Designing a nanobody against the flagellar protein FlgN

The surface this nanobody covers on FlgN, a flagellar protein from Sphingomonadaceae, is mostly helical and mixes nonpolar side chains with acidic and basic ones. All structures and binding outcomes here are computed, not measured in a laboratory.

Target sequence, possibly a single domain of the protein: MTNQRRAERASRSARYLSEEKFQALTGQVQTSYEKLDELLAHMLRMHADMIDTARTAGLEPEKGQKLFRKLNTCVSDLVISREDLVGAHLEATRIRMRTNQAERADGCYSPRPLIEGHQNGIRLVG

Starting nanobody: QVQLQESGGGLVQAGGSLRLSCAASGSISSSSPMGWYRQAPGKQREFVAISFLNLLIYAGSVKGRFTISRDNAKNTVYLQMNSLEPEDTAVYYCNVYKGSVDYWGQGTQVTVSA

Residues are numbered sequentially along each chain, not by an antibody scheme, and the binder's variable loops are called CDR1, CDR2 and CDR3. Each step alters the baseline, the best design so far, and is compared with it. The first baseline is the starting nanobody, which has no reliably predicted position on FlgN.

Q: What do Leu53Thr and Tyr58Arg in the binder's CDR2 do together with Ser100Gly in CDR3?

A: Predicted affinity decreases. The substitutions make CDR2 more polar and may loosen CDR3, but neither design is placed with confidence, so contacts cannot explain the result.

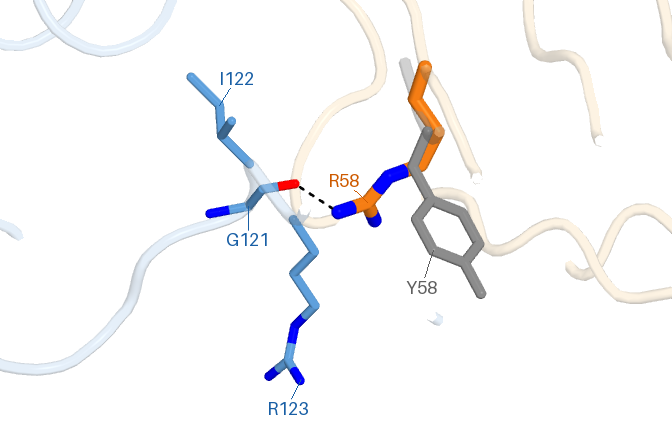
Tyr58Arg is shown with target Gly121, Ile122 and Arg123, with the old side chain gray, the new one orange and target residues blue, as in all close-ups. In every panel, a dashed line is a polar contact in that particular model; a bond that most other predictions lack is treated as absent in the text.

Q: How does Leu53Tyr fare alone?

A: It underperforms in silico. A larger aromatic side chain replaces a branched one in CDR2, and the binding geometry stays too uncertain to suggest a reason.

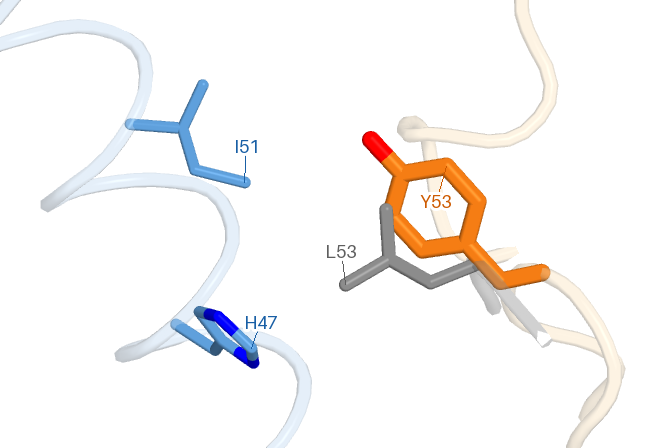
Leu53Tyr appears with target His47 and Ile51.

Q: What follows from Phe52Met in CDR2 with Tyr97Ile and Gly99His in CDR3?

A: The set is predicted to be damaging. Two aromatic residues become nonaromatic and a glycine gains a side chain, with no dependable interface to interpret. The starting nanobody remains the baseline.

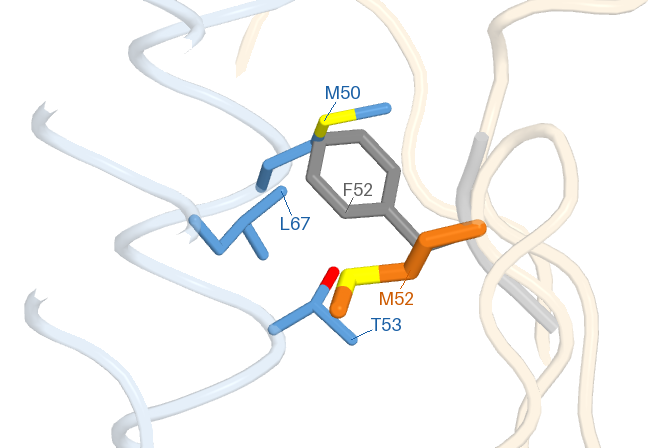
Phe52Met is drawn with target Met50, Thr53 and Leu67, the old binder superimposed on the new pose.

Q: What happens with Ile57Tyr and Ala59Lys in CDR2 plus Val101Arg in CDR3?

A: Predicted affinity increases greatly, and all three substitutions enter the baseline. The binder now has a defined position. Its Tyr57 rests against target Leu40, Leu44 and Val75, a nonpolar patch suited to a broad ring, while its positively charged Lys59 forms a salt bridge with target Asp37. Binder Arg101 makes no lasting contact. The CDR2 pair is the likelier source of the gain, although this step isolates none of the three.

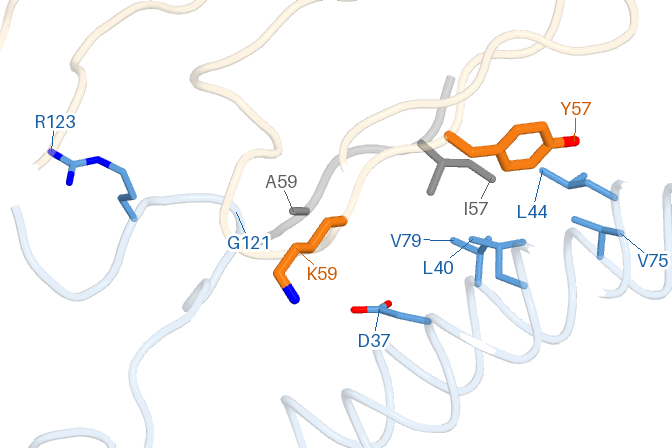
Ile57Tyr and Ala59Lys are shown with target Asp37, Leu40, Leu44, Val75 and Val79.

Q: What is the effect of Pro33Lys in CDR1 combined with Leu53Tyr in CDR2?

A: The pair underperforms in silico by a wide margin. In the baseline, binder Pro33 lies against target Ala48 and binder Leu53 against target Ile51; the variant has no reliable placement. A long charged chain and a bulky ring may fit these nonpolar contacts poorly, but their shares of the loss are unknown.

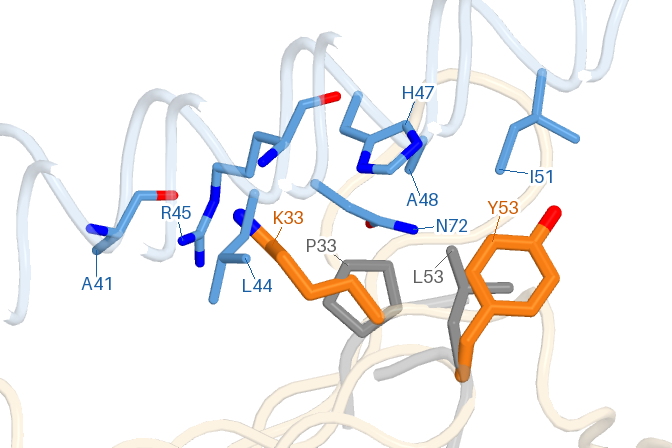
Pro33Lys and Leu53Tyr are overlaid on the earlier design's pose, with target Leu44, His47, Ala48 and Ile51.

Q: How does the design respond to Tyr97Gln and Gly99Tyr in CDR3?

A: Predicted affinity decreases sharply. Binder Tyr97 ordinarily lies against target Arg45, Ala48 and Asp49 and hydrogen-bonds to that aspartate, while binder Gly99 grazes target Asp52. With the substitutions, the pose becomes uncertain. Glutamine can hydrogen-bond but lacks the ring's broad face, and the new tyrosine may also crowd the loop.

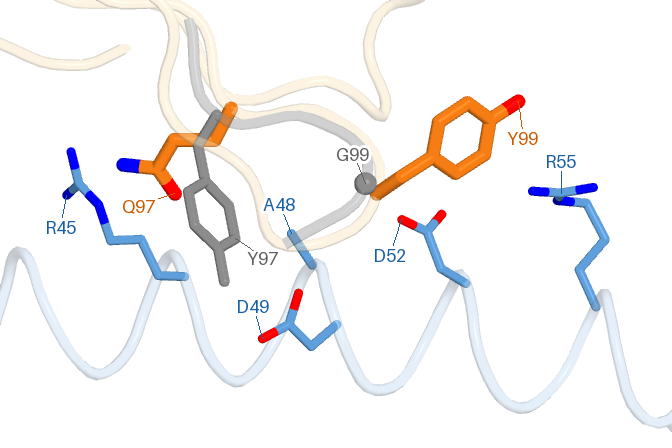
Tyr97Gln and Gly99Tyr are overlaid on the earlier pose, with target Arg45, Ala48, Asp49, Asp52 and Arg55.

Q: What comes of Ser29Pro in CDR1 with Gly99Leu in CDR3?

A: This variant outperforms the baseline in silico and replaces it. Where glycine only brushes target Asp52, binder Leu99 packs against it and hydrogen-bonds to it through the backbone. Binder position 29 has no consistent contact before or after. The closer fit at 99 is a plausible cause, though proline could contribute by stiffening CDR1.

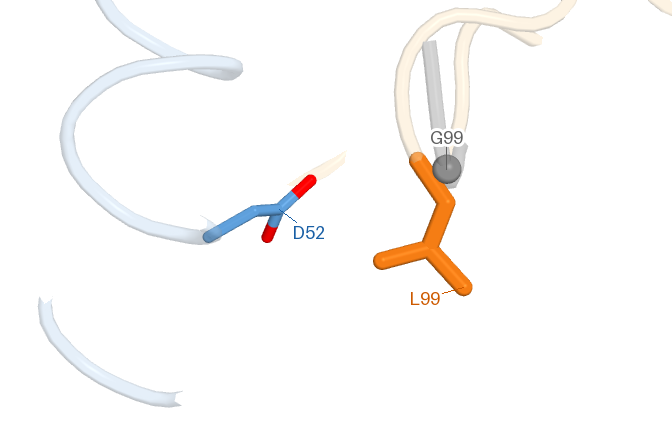
Gly99Leu appears with target Asp52.

Q: What do Tyr57Leu in CDR2 and Leu99Ile in CDR3 do?

A: They are predicted to be highly damaging. Binder Leu57 keeps target Leu40 and Leu44 and picks up Ala41, but no longer reaches Val75. Binder Ile99 retains the backbone hydrogen bond to target Asp52 without the packing.

The whole nanobody also shifts. Its Lys63 gains contact with target Gly121, but its Phe47 leaves target Leu40, its Leu53 leaves target Ile51, and its Lys59 loses the salt bridge to target Asp37. This suggests that side-chain shape matters as well as nonpolar character.

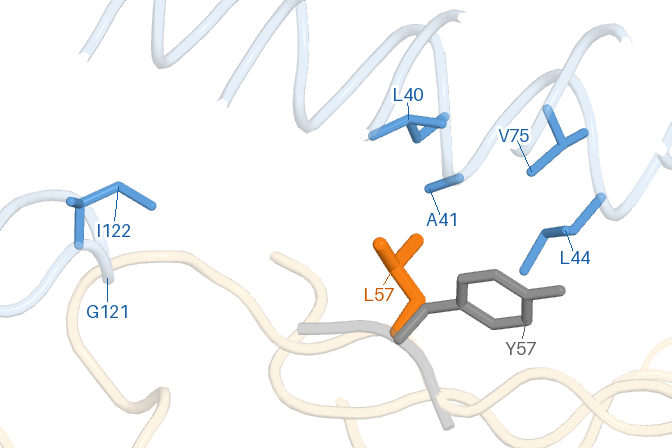
Tyr57Leu is shown with target Leu40, Ala41, Leu44 and Val75.

Q: How does Tyr58Asn in CDR2 fare alongside Tyr97Phe and Leu99Gln in CDR3?

A: There is a large decrease in predicted affinity, and no trustworthy pose remains. In the baseline, the backbones of binder Tyr58 and Leu99 hydrogen-bond to target Arg82 and Asp52, respectively. Such bonds need no particular side chain, whereas phenylalanine at 97 lacks the hydroxyl that can bond to target Asp49. That is one possible cause among three simultaneous changes.

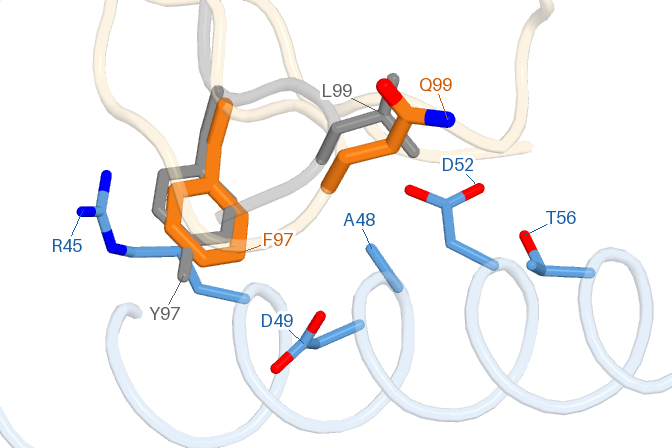
Tyr97Phe and Leu99Gln appear with target Arg45, Ala48, Asp49, Asp52 and Thr56.

Q: What does Asp102Glu in CDR3 do by itself?

A: It underperforms in silico. Binder Asp102 forms a salt bridge with target Arg45, which glutamate scarcely contacts. Since the charge is unchanged, the extra methylene group probably carries the carboxylate out of position.

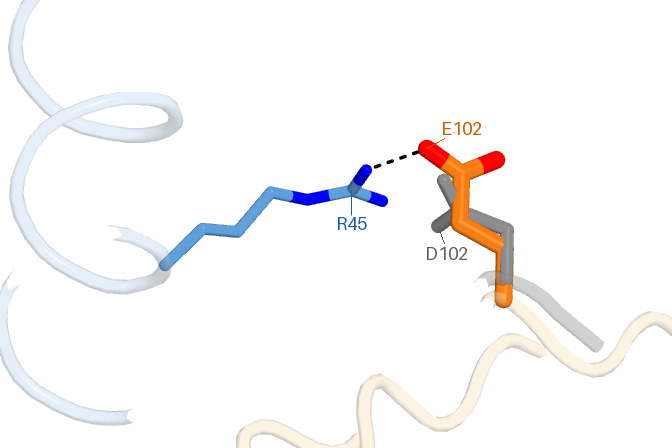
Asp102Glu is drawn with target Arg45.

Q: What results from Ile50Val in CDR2 with Tyr97Trp and Ser100Arg in CDR3?

A: The combination is predicted to be very damaging. Binder Ile50 nestles against target Ala41 and Leu44, while the shorter valine only skims Leu44. Binder Arg100 touches target Asp49 but lacks serine's hydrogen bond to it. Binder Trp97 preserves tyrosine's contacts with target Arg45 and Asp49 and adds a hydrogen bond to the Arg45 backbone. The visible losses thus point toward positions 50 and 100, without clearing tryptophan.

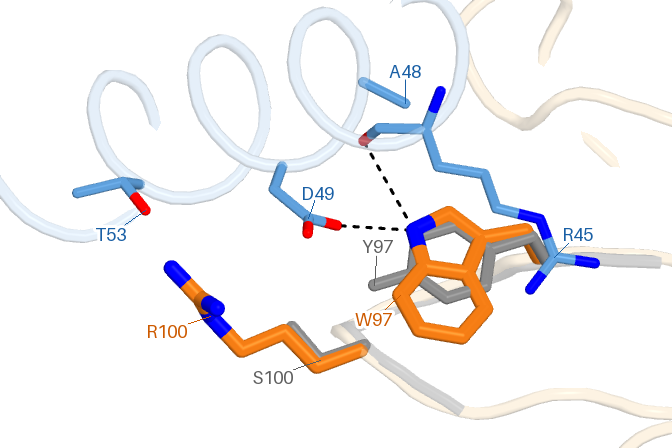
Tyr97Trp and Ser100Arg are shown with target Arg45, Ala48, Asp49 and Thr53.

Q: What happens when CDR2 receives Tyr57Gly and Tyr58Asn?

A: Predicted affinity decreases steeply, and the binder's placement becomes unreliable. Glycine has no side chain to cover target Leu40, Leu44 and Val75. Its flexibility might also unsettle the neighbouring backbone bond from binder position 58 to target Arg82, though the asparagine may play its own part.

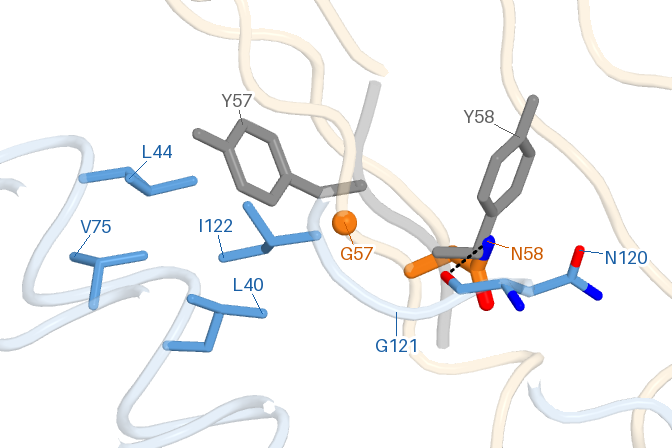
Tyr57Gly and Tyr58Asn appear with target Leu40, Leu44, Val75, Asn120, Gly121 and Ile122.

Q: How does Tyr97Leu in CDR3 compare with the baseline?

A: It is predicted to be damaging. Leucine still leans on target Arg45, but both the packing and the hydrogen bond with target Asp49 disappear. This lone substitution suggests that tyrosine's reach and polar tip add something a nonpolar contact cannot supply.

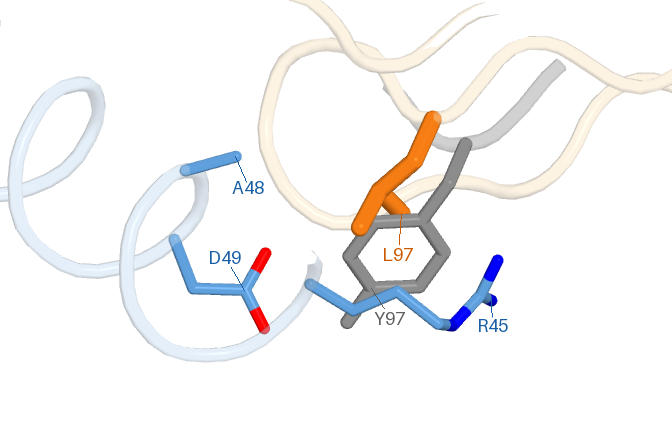
Tyr97Leu is drawn with target Arg45, Ala48 and Asp49.

Q: What is the effect of Tyr57Asp in CDR2?

A: The variant severely underperforms in silico and has no well-defined pose. A short, charged side chain replaces the ring that covers target Leu40, Leu44 and Val75. Burying a carboxylate among nonpolar groups is costly, and that cost, with the lost packing, probably explains the result.

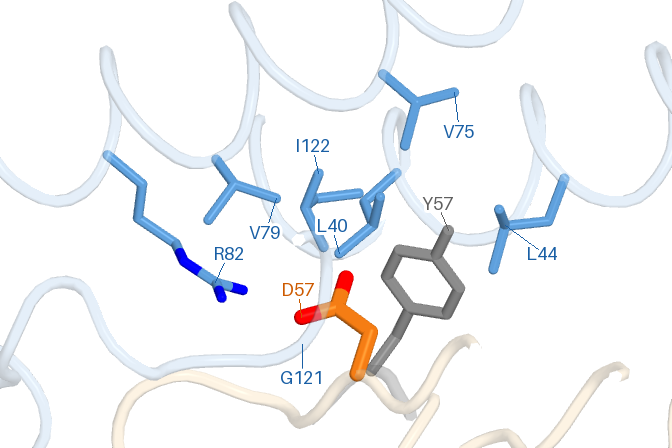
Tyr57Asp is overlaid on the earlier pose, with target Leu40, Leu44, Val75, Val79 and Arg82.

Q: What follows from Asn54Ile in CDR2 with Asn95Met and Lys98Glu in CDR3?

A: Predicted affinity decreases greatly, leaving the pose in doubt. In the baseline, binder Asn54 has no persistent contact, Asn95 hydrogen-bonds to target Arg45, and binder Lys98 lightly touches target Asp52. Methionine is a poor replacement for a hydrogen-bonding amide, and glutamate could repel the aspartate, so either may contribute.

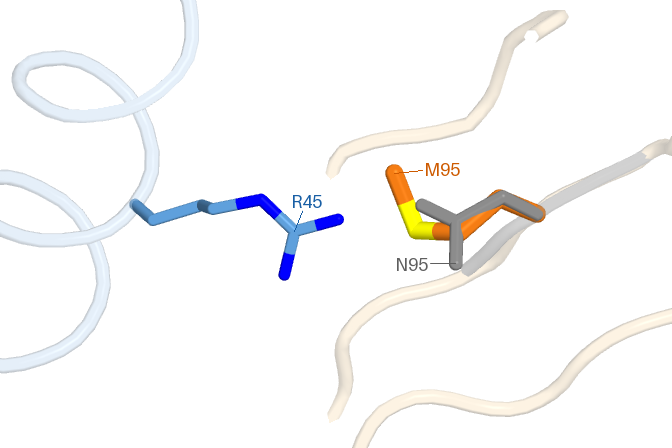
Asn95Met is overlaid on the earlier pose, with target Arg45.

Q: How do Phe52Gly and Tyr58Arg in CDR2 fare with Asp102Tyr in CDR3?

A: Together they are predicted to be severely damaging, and no convincing pose emerges. Glycine removes the binder ring lying against target Leu44, His47 and Ala48, while neutral tyrosine cannot form the salt bridge to target Arg45. Both are plausible causes. The fate of the backbone bond from binder position 58 to target Arg82 is unclear.

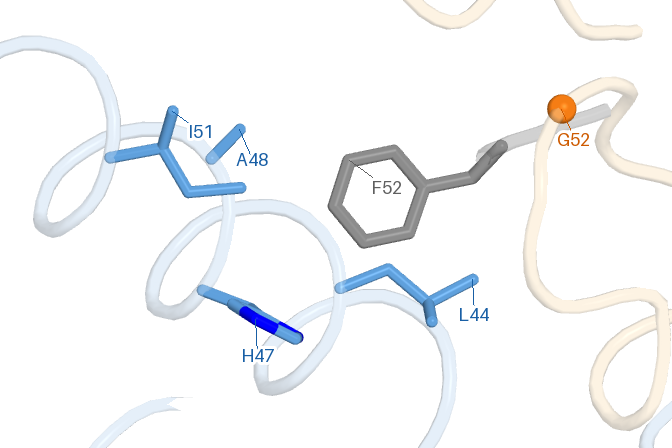
Phe52Gly is overlaid on the earlier pose, with target Leu44, His47, Ala48 and Ile51.

Q: What do Ile50Phe, Phe52Ile and Leu55Trp, all in CDR2, do?

A: They strongly underperform in silico, and the binder can no longer be placed reliably. Its Ile50 and Phe52 normally meet target Leu44, with the former also on target Ala41 and the latter on His47 and Ala48. Swapping their shapes may spoil that fit. Binder Leu55 has no regular target contact, so the part played by tryptophan is unknown.

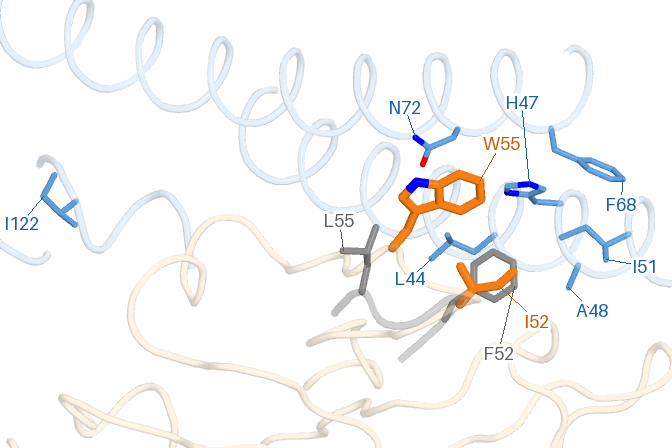
Phe52Ile and Leu55Trp are shown with target Leu44, His47, Ala48, Ile51, Phe68, Asn72 and Ile122.

Q: What comes of Leu55Gln alone in CDR2?

A: It is predicted to be advantageous and joins the baseline. A polar amide replaces a nonpolar side chain, but neither holds a steady contact with FlgN, so the contacts do not explain the gain.

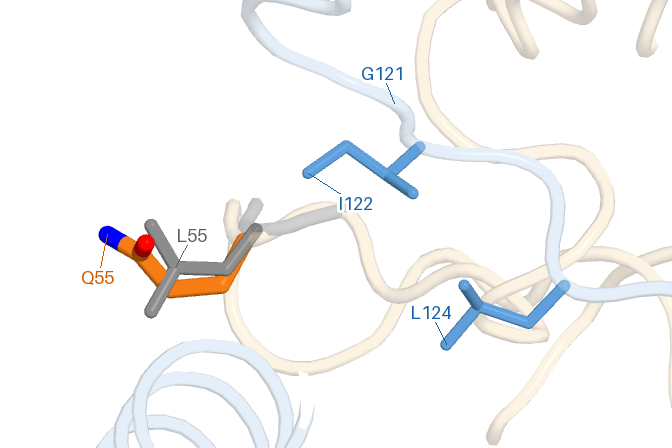
Leu55Gln appears with target Gly121, Ile122 and Leu124.

The best design overall carries Ser29Pro, Leu55Gln, Ile57Tyr, Ala59Lys, Gly99Leu and Val101Arg. It far outperforms the starting nanobody in silico, and its interface is predicted with moderate confidence.

Final nanobody: QVQLQESGGGLVQAGGSLRLSCAASGSIPSSSPMGWYRQAPGKQREFVAISFLNQLYYKGSVKGRFTISRDNAKNTVYLQMNSLEPEDTAVYYCNVYKLSRDYWGQGTQVTVSA

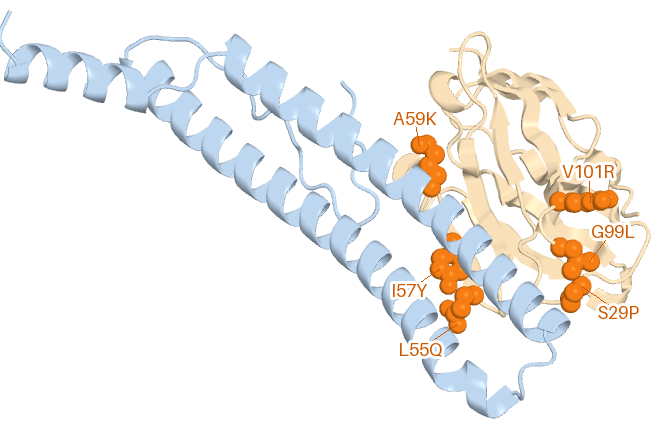
The whole final complex shows the target in pale blue and the binder in pale orange, with side chains that differ from the start as orange spheres.

On FlgN's nonpolar surface, the predictions favor closely fitted nonpolar and aromatic side chains. The clearest case is binder Tyr57 over target Leu40, Leu44 and Val75. Binder Phe47, Ile50, Phe52, Pro33 and Leu53 extend the cover along the target helix from Leu40 to Ile51, though their support comes mainly from modelled contacts and combined substitutions.

For the target's charged residues, the predictions favor well-placed polar partners. Target Arg45 takes a salt bridge from binder Asp102 and hydrogen bonds from binder Tyr37 and Asn95. Target Asp49 pairs with the hydroxyl-bearing Tyr97 and Ser100 of the binder, and target Asp52 with the backbone of binder Leu99. Binder Lys59 and Lys63 supply positive charges for target Asp37 and Glu83, respectively, while binder Ser31 hydrogen-bonds to target Arg55.

The binder substitutions most clearly disfavored on their own are aspartate at 57, leucine at 97 and the longer glutamate at 102, along with tyrosine at 53 in the starting design. Combined steps also caution against shrinking position 57 or reshaping positions 50 and 52. The predictions favor matching each side chain's length and shape to its site, as well as its charge or nonpolar character.